# Mutating a nanobody against a 4'-phosphopantetheinyl transferase

The target is the 4'-phosphopantetheinyl transferase of Pedobacter cryoconitis: MRTILTDAPDYYDVKVFYAKVSDQVSEEAYQDYIPELPLVLYDKIMRYRLTQDRKLQFLGKALLLAALRDFGYESNCLEDLKFTEFQRPYMDGDIDFNISHSGAVVVCAIARGIKVGIDIEKIVPLDVEDYLEVSMNNIQQAMIQDSSNPLHSFYTLWTLKESILKGDGRGLNIPLKSVVIDSQLSIGTFQENKWYLRKINIEDEYMSHIALSNNIQNLEVIRKF

The starting nanobody, numbered sequentially, is the first template: EVQLVESGGGLVQPGGSLRLSCAASGFYLILFVSSWVRQAPGKGLEWVSYITQFRGKKNYADSVKGRFTISRDNSKNTLYLQMNSLRAEDTASYYCARRRDSGGELDVWGQGTLVTVSS

Predicted structure:
Amino acid sequence: MRTILTDAPDYYDVKVFYAKVSDQVSEEAYQDYIPELPLVLYDKIMRYRLTQDRKLQFLGKALLLAALRDFGYESNCLEDLKFTEFQRPYMDGDIDFNISHSGAVVVCAIARGIKVGIDIEKIVPLDVEDYLEVSMNNIQQAMIQDSSNPLHSFYTLWTLKESILKGDGRGLNIPLKSVVIDSQLSIGTFQENKWYLRKINIEDEYMSHIALSNNIQNLEVIRKF
Amino acid sequence: EVQLVESGGGLVQPGGSLRLSCAASGFYLILFVSSWVRQAPGKGLEWVSYITQFRGKKNYADSVKGRFTISRDNSKNTLYLQMNSLRAEDTASYYCARRRDSGGELDVWGQGTLVTVSS
Repeated sequence: MRTILTDAPDYYDVKVFYAKVSDQVSEEAYQDYIPELPLVLYDKIMRYRLTQDRKLQFLGKALLLAALRDFGYESNCLEDLKFTEFQRPYMDGDIDFNISHSGAVVVCAIARGIKVGIDIEKIVPLDVEDYLEVSMNNIQQAMIQDSSNPLHSFYTLWTLKESILKGDGRGLNIPLKSVVIDSQLSIGTFQENKWYLRKINIEDEYMSHIALSNNIQNLEVIRKF
Repeated sequence: EVQLVESGGGLVQPGGSLRLSCAASGFYLILFVSSWVRQAPGKGLEWVSYITQFRGKKNYADSVKGRFTISRDNSKNTLYLQMNSLRAEDTASYYCARRRDSGGELDVWGQGTLVTVSS
């Protein structure tokens, strides 16, 4: 008798797309996507965003559109974009997505059948002691203070917890202190819900994490534009 | 309760100065992107300035750059807008607002404070 023991395939379709504002190639890419934007989103960017931020904002919408099209949506799908009472964007169906911007980078996590949150932060020098009491519980404060690299430790815990809260999407006023992270930095808990955590390697000067409502084996990270 | 409350508006002559304040309660400003947005009479909203979370970058609309300064006092949980060299076109209701990151949507707004620049 022969028994084959294999891991089950990953049934959850999960991808991370990212883009960087760097040169004329990025600008050409988002120019191709501008006609696909709903007028209300285009007008919002042109009227309510600072001129220096518009490229990143258009690139972010282009990245979201590219992610949705990879998951089978039509080229005009952003016409159907909706927002929760907490201003979290969503689409009808079994898809979830989440976007984060920092520095020159935008990331978009997209998943079918599970909830997803993503956070990215450009690592900049700061006095971490100024932020511990407002953002970290006692265990997390000790982890940061005892670390050989407190700045790196701070951004690690920050992006882990932010990814969970963004995936949850409820009441953005809930303190970061209430998010519990295990010692392996692989599982987080918020309001009785478990989140599976992964580091996303984008660029050396950035820290990024994704939170998923179910575990997966494989995660694809794709640079666009 | 989560709240933003603006103050410091009023009537000022062209070339004058005002300092707007925005007191936050129910959350810490340092953890969010904090913004000033204005609306001139009969016009749409216009972003004026923002400061990113932490010791973040300060950013300004071209129309106010060099004249306005955004700042945040974390110990008082208060956002400021120092407005110098005021012009008639700066007449507007000024709102403070927050968002989670630089690309997110504004989710909490103050009630606004009126600035009138007139001789």

All structures and binding outcomes here are predictions, with no affinity measurements behind them.

## Y50D, S102N and G103S

The nanobody's Tyr50 touches target Leu50 and hydrogen-bonds to Asp53, while its CDR3 residues Ser102 and Gly103 graze target Gln57 and His101. The variant ranks about the same and is set aside. New backbone hydrogen bonds to Gln57 and His101 may offset the cost of placing Asp50 beside the target's like-charged Asp53.

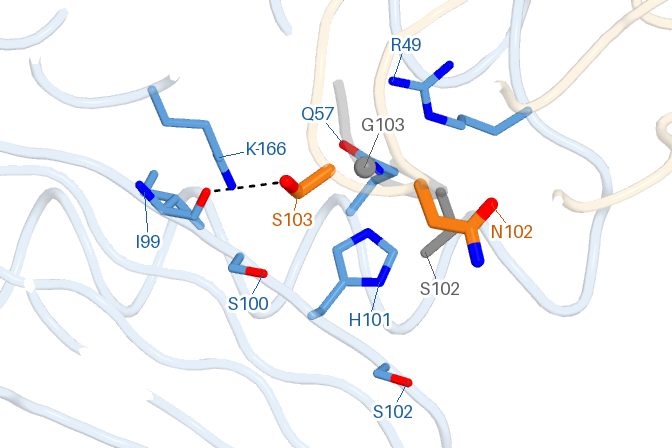
S102N and G103S near target Gln57 and His101, with old side chains gray, new ones orange and target residues blue. Here and below, any dashes link polar atoms that lie close in one sampled model; the discussion ignores those that don't recur across predictions.

## I30V, F32S, R55P and G104L

Nanobody Ile30 touches target Tyr131 and Phe32 grazes Leu172; the backbones of Arg55 and Gly104 bond to target Tyr131 and Arg49. The predicted effect is negative. Both hydrogen bonds disappear and the nanobody shifts. Proline lacks an amide hydrogen and leucine is less flexible than glycine, so either could disturb its loop.

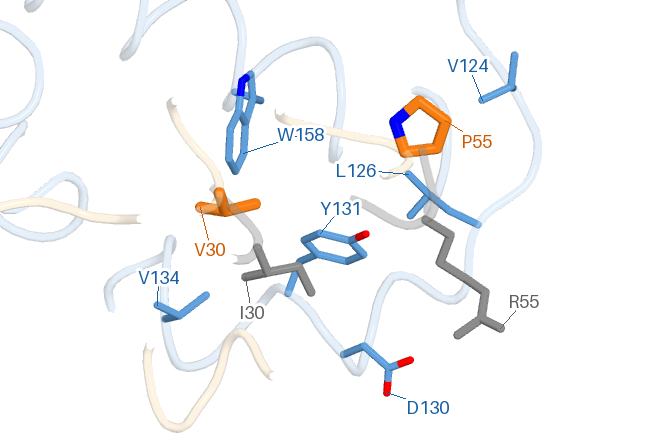
R55P and I30V near target Val124, Tyr131 and Trp158.

## F54L, R99Q, R100Y and G103D

The nanobody's Phe54 lies among target Leu126, Tyr131, Phe154 and Trp158. Its Arg99 and Gly103 lie near target Arg49, and its Arg100 pairs with Glu162. These mutations are predicted to be harmless, and the template stays. Leu54 keeps part of the hydrophobic packing, while reduced repulsion from Arg49 and an Asp103 bond to target Gln57 may balance the lost salt bridge.

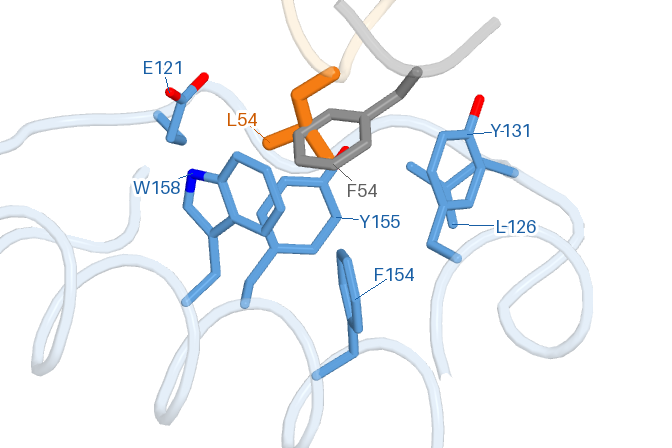
F54L among target Tyr131, Phe154 and Trp158.

## I30M, R55W and G103H

Larger side chains replace nanobody Ile30 and Arg55, both contacting target Tyr131, and Gly103, near target His101. This variant is predicted to bind far worse. Met30 and His103 add contacts, but the backbone bonds to target Tyr131 and Arg49 are again lost, suggesting that extra packing cannot replace them.

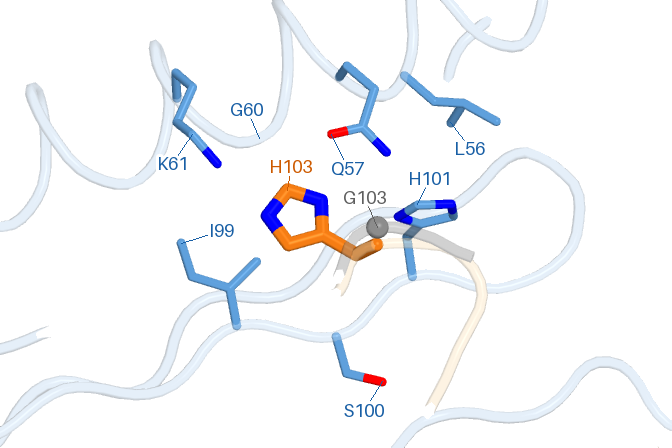
G103H near target Gly60, Ile99 and His101.

## Y50P, D101T, G103S and D107E

In the template, Tyr50 bonds to target Asp53, Asp101 pairs with Lys166, Gly103 grazes His101 and Asp107 touches Gln87. The set is predicted to diminish binding sharply, and the complex cannot be modelled reliably. Proline in a strand and removal of the Lys166 partner are plausible causes.

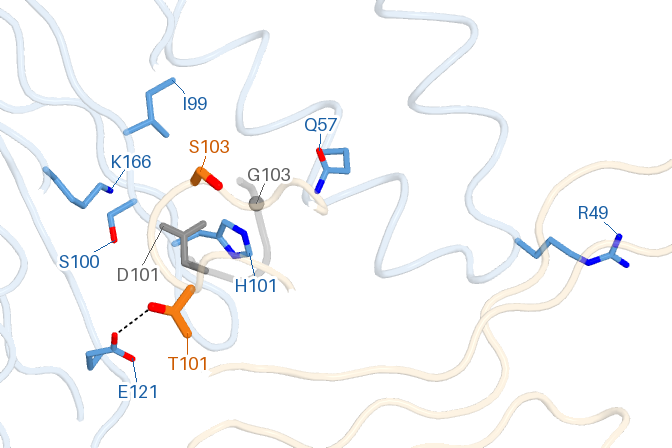
D101T and G103S with target His101 and Lys166.

## Y28F, L31D, F54M and R98Y

Nanobody Tyr28 and Leu31 rest on target Val134, Leu31 and Phe54 meet Trp158, and Arg98 bonds to Asn173. The variant ranks far worse, with no dependable placement on the target. Putting a charged Asp31 against a hydrophobic surface may be responsible, though it is not tested alone.

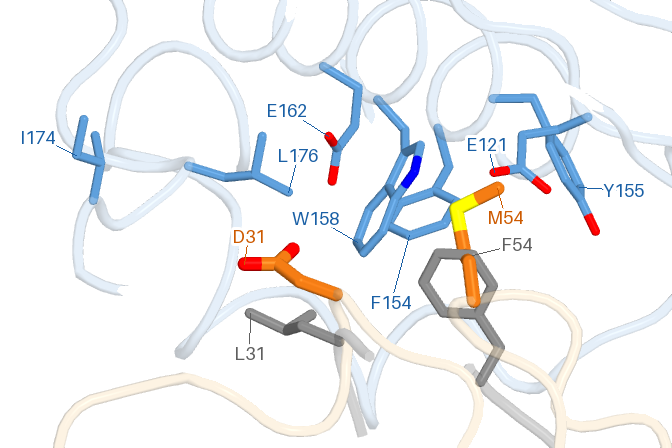
F54M and L31D with target Phe154 and Trp158.

## L31G, R99E, R100K and L106A

The nanobody's Leu31 covers target Val134 and Trp158, Arg99 faces Arg49, Arg100 holds Glu162 and Leu172, and Leu106 brushes Gln87. Together the mutations are predicted to be harmful. Glu99 gains a salt bridge to target Arg49, but the nanobody shifts, and losing the contacts of Leu31 and Arg100 probably outweighs that gain.

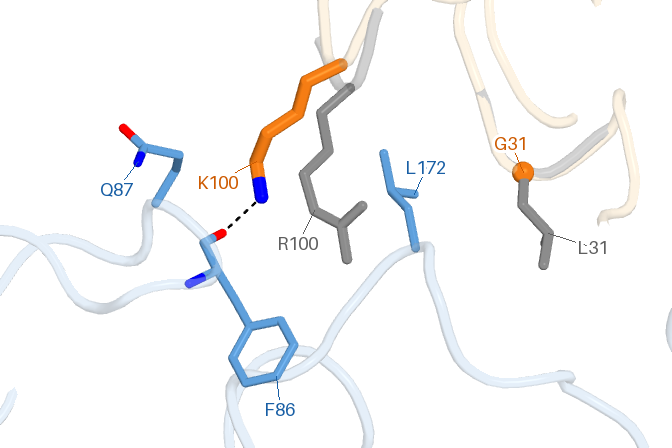
R100K and L31G near target Gln87 and Leu172, with the old nanobody laid onto the new pose.

## Q53R, R99Q and G103E

Nanobody Gln53 and Gly103 only skim target Glu121 and His101, while Arg99 sits near the like-charged Arg49. The variant is predicted to bind better and becomes the template. Arg53 forms salt bridges with target Asp119 and Glu121 and lies against Trp158. Glu103 reaches along target Ile99 and Ser100 and hydrogen-bonds to His101. Both longer side chains plausibly help, as may removing the repulsion.

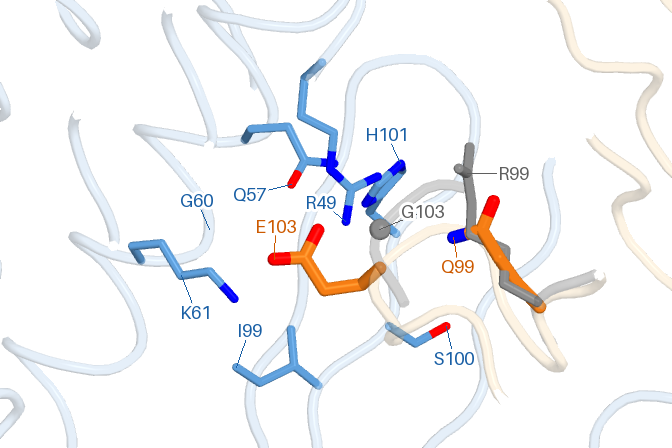
G103E and R99Q near target Arg49, Ile99 and His101.

## N59D, D107T and V108T

The template's Asn59 bonds to target Gln52, its Asp107 touches Gln87 and Leu172, and its Val108 also touches Leu172. This combination ranks worse. Asp59 loses the hydrogen bond and neither threonine keeps the packing on Leu172; these losses, with reduced framework contact at target Tyr48, may explain the decline.

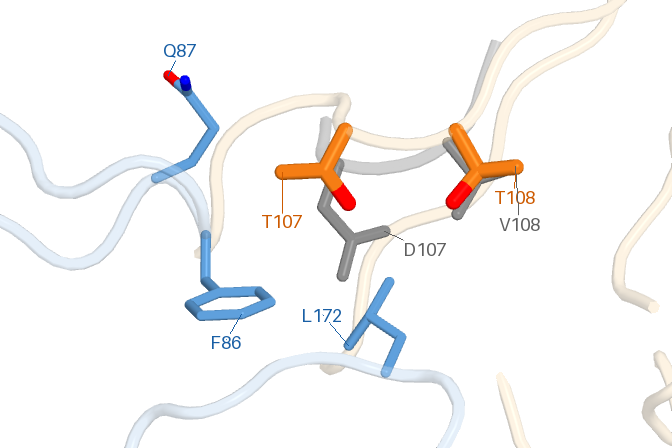
D107T and V108T near target Gln87 and Leu172.

## I30R, K58I, R100Y and G104T

Nanobody Ile30 touches target Tyr131, Arg100 pairs with Glu162, Gly104 grazes Arg49, and Lys58 has no lasting partner. The mutations are predicted to boost binding and are carried forward. Arg30 lies along target Tyr131 and Val134 and adds a salt bridge to Asp130, a likely benefit of a long side chain with a charged tip. Tyr100 hydrogen-bonds to target Glu162 and touches Leu172, while Ile58 and Thr104 make little or no contact.

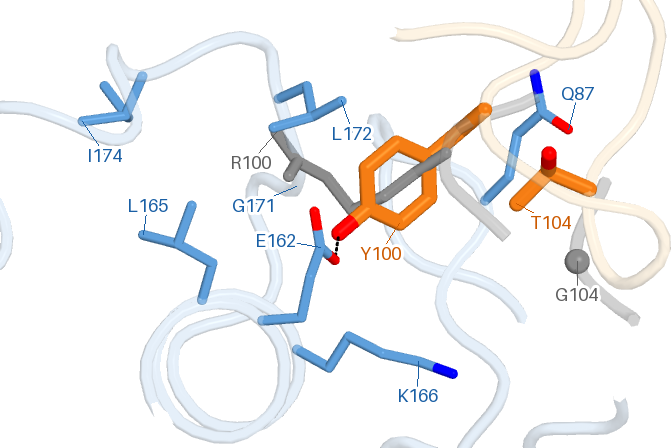
R100Y and G104T near target Gln87, Glu162 and Leu172.

## V33H, G56S, K57T and E105D

The nanobody's Val33 has no steady contact, Gly56 skims target Val124, and Lys57 and Glu105 pair with target Asp53 and Lys44. The predicted effect is positive, making this the template. Ser56 now rests on Val124 and Asp105 keeps the Lys44 bridge, but Thr57 gives up Asp53 and His33 finds no partner. The contacts do not clearly explain the gain.

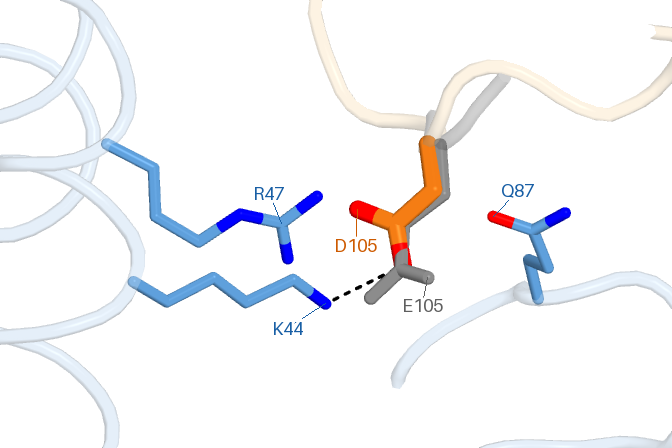
E105D near target Lys44 and Gln87.

## Y28F, S56I, T57R and T104S

Nanobody Tyr28, Ser56 and Thr104 touch target Val134, Val124 and Gln87, respectively, and Thr57 grazes target Gly103. The variant is predicted to bind worse. Arg57 restores the bridge to target Asp53, yet Ser104 leaves Gln87 and Asp105 loses its backbone bond there, suggesting a less well seated CDR3.

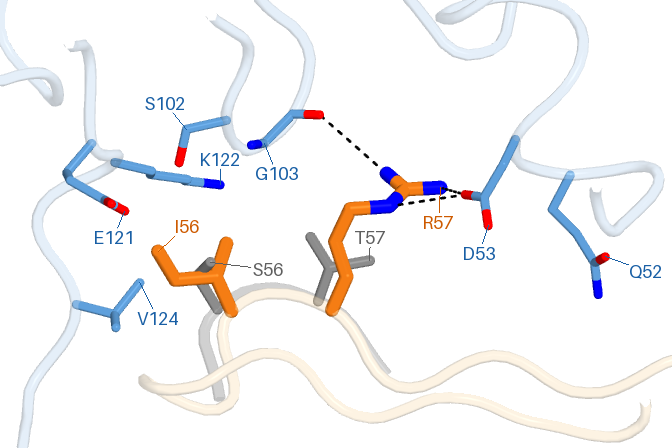
S56I and T57R near target Asp53, Lys122 and Val124.

## F32Y, H33D, T52N and D105G

The template's Phe32 touches target Leu172 and its Asp105 pairs with Lys44; His33 and Thr52 lack steady partners. These changes are predicted to diminish binding. Tyr32 keeps its contact, but Gly105 cannot pair with Lys44, and salt bridges to target Asp130 and Glu121 also vanish. Lost charge pairing is a likely cause.

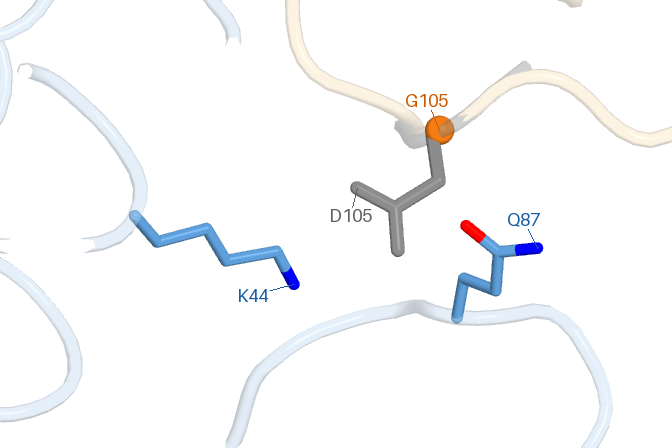
D105G near target Lys44 and Gln87.

## R53T, D101E and D105Y

Nanobody Arg53, Asp101 and Asp105 form salt bridges with target Glu121, Lys166 and Lys44, respectively. The variant ranks worse. Only Glu101 preserves its bridge, while Thr53 still touches target Trp158 and Tyr105 leans on Gln87. Either missing charge could matter.

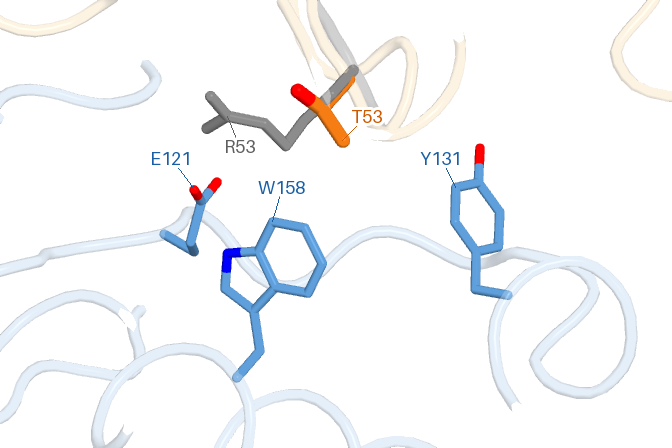
R53T near target Glu121, Tyr131 and Trp158.

## R53T, Y100R and D105E

Nanobody Arg53 and Asp105 pair with target Glu121 and Lys44, and Tyr100 bonds to Glu162. Predicted binding is about unchanged, so the template stays. Arg100 bridges to Glu162 and Glu105 retains Lys44. Since Thr53 is tolerated here, the preceding decline more likely reflects D105Y.

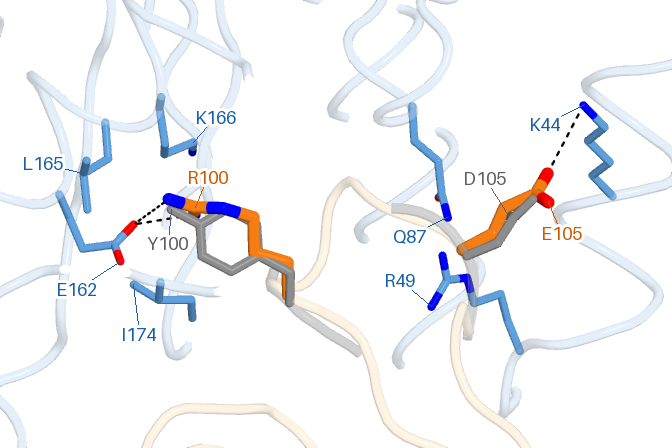
Y100R and D105E near target Lys44, Gln87 and Glu162.

## R53P, F54L, T104S and L106P

The nanobody's Arg53 and Phe54 contact target Glu121, Tyr131 and Trp158, Thr104 touches Gln87, and Leu106 has no lasting contact. The predicted effect is neutral, and the template is kept. Pro53 retains the backbone bond to Tyr131, Leu54 touches the same residues as phenylalanine, and Ser104 bonds through its backbone to target Arg49. The Glu121 salt bridge again appears dispensable.

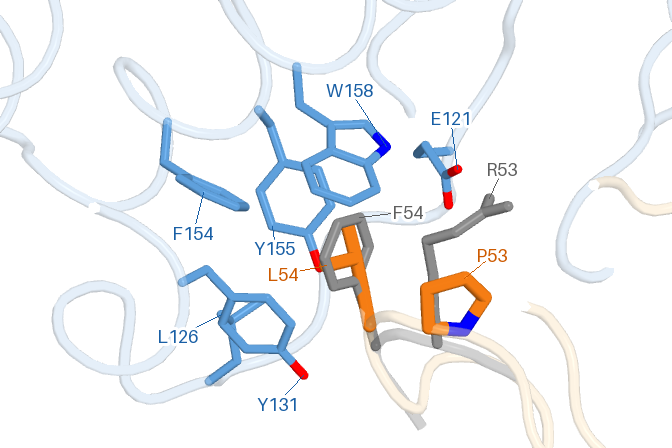
F54L and R53P near target Glu121, Tyr131 and Trp158.

## The final design and what the target favors

The best design is the template formed by adding V33H, G56S, K57T and E105D to the two earlier retained sets. It ranks far better than the start and has a confidently modelled interface: EVQLVESGGGLVQPGGSLRLSCAASGFYLRLFHSSWVRQAPGKGLEWVSYITRFRSTINYADSVKGRFTISRDNSKNTLYLQMNSLRAEDTASYYCARQYDSETDLDVWGQGTLVTVSS

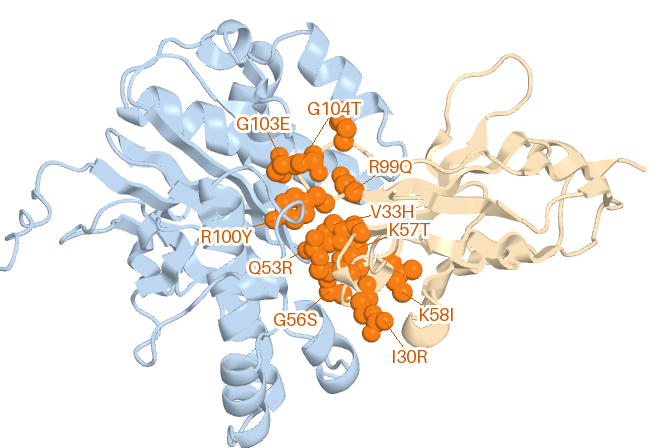
The final complex, with the target pale blue, the nanobody pale orange and its mutated side chains as orange spheres.

Because mutations come in groups, preferences at single positions are inferences. The predictions favor hydrophobic side chains at nanobody positions 31 and 54, covering the target surface around Tyr131, Val134, Phe154 and Trp158; phenylalanine or leucine serves at 54. At the edge of this patch, nanobody Arg30 suits target Asp130, while position 53 accepts arginine, threonine or proline.

In CDR3, they favor acidic residues at 101, 103 and 105, which in the final model pair with target Lys166, Lys61 and Lys44. Tyrosine or arginine at 100 engages target Glu162.

The predictions disfavor variants that put aspartate or glycine at nanobody position 31, proline at 50, or proline or tryptophan at 55, and those that remove the negative charge at 101 or 105. Extra contacts appear to be a poor trade when they cost the backbone hydrogen bonds around target Tyr131 or Gln87.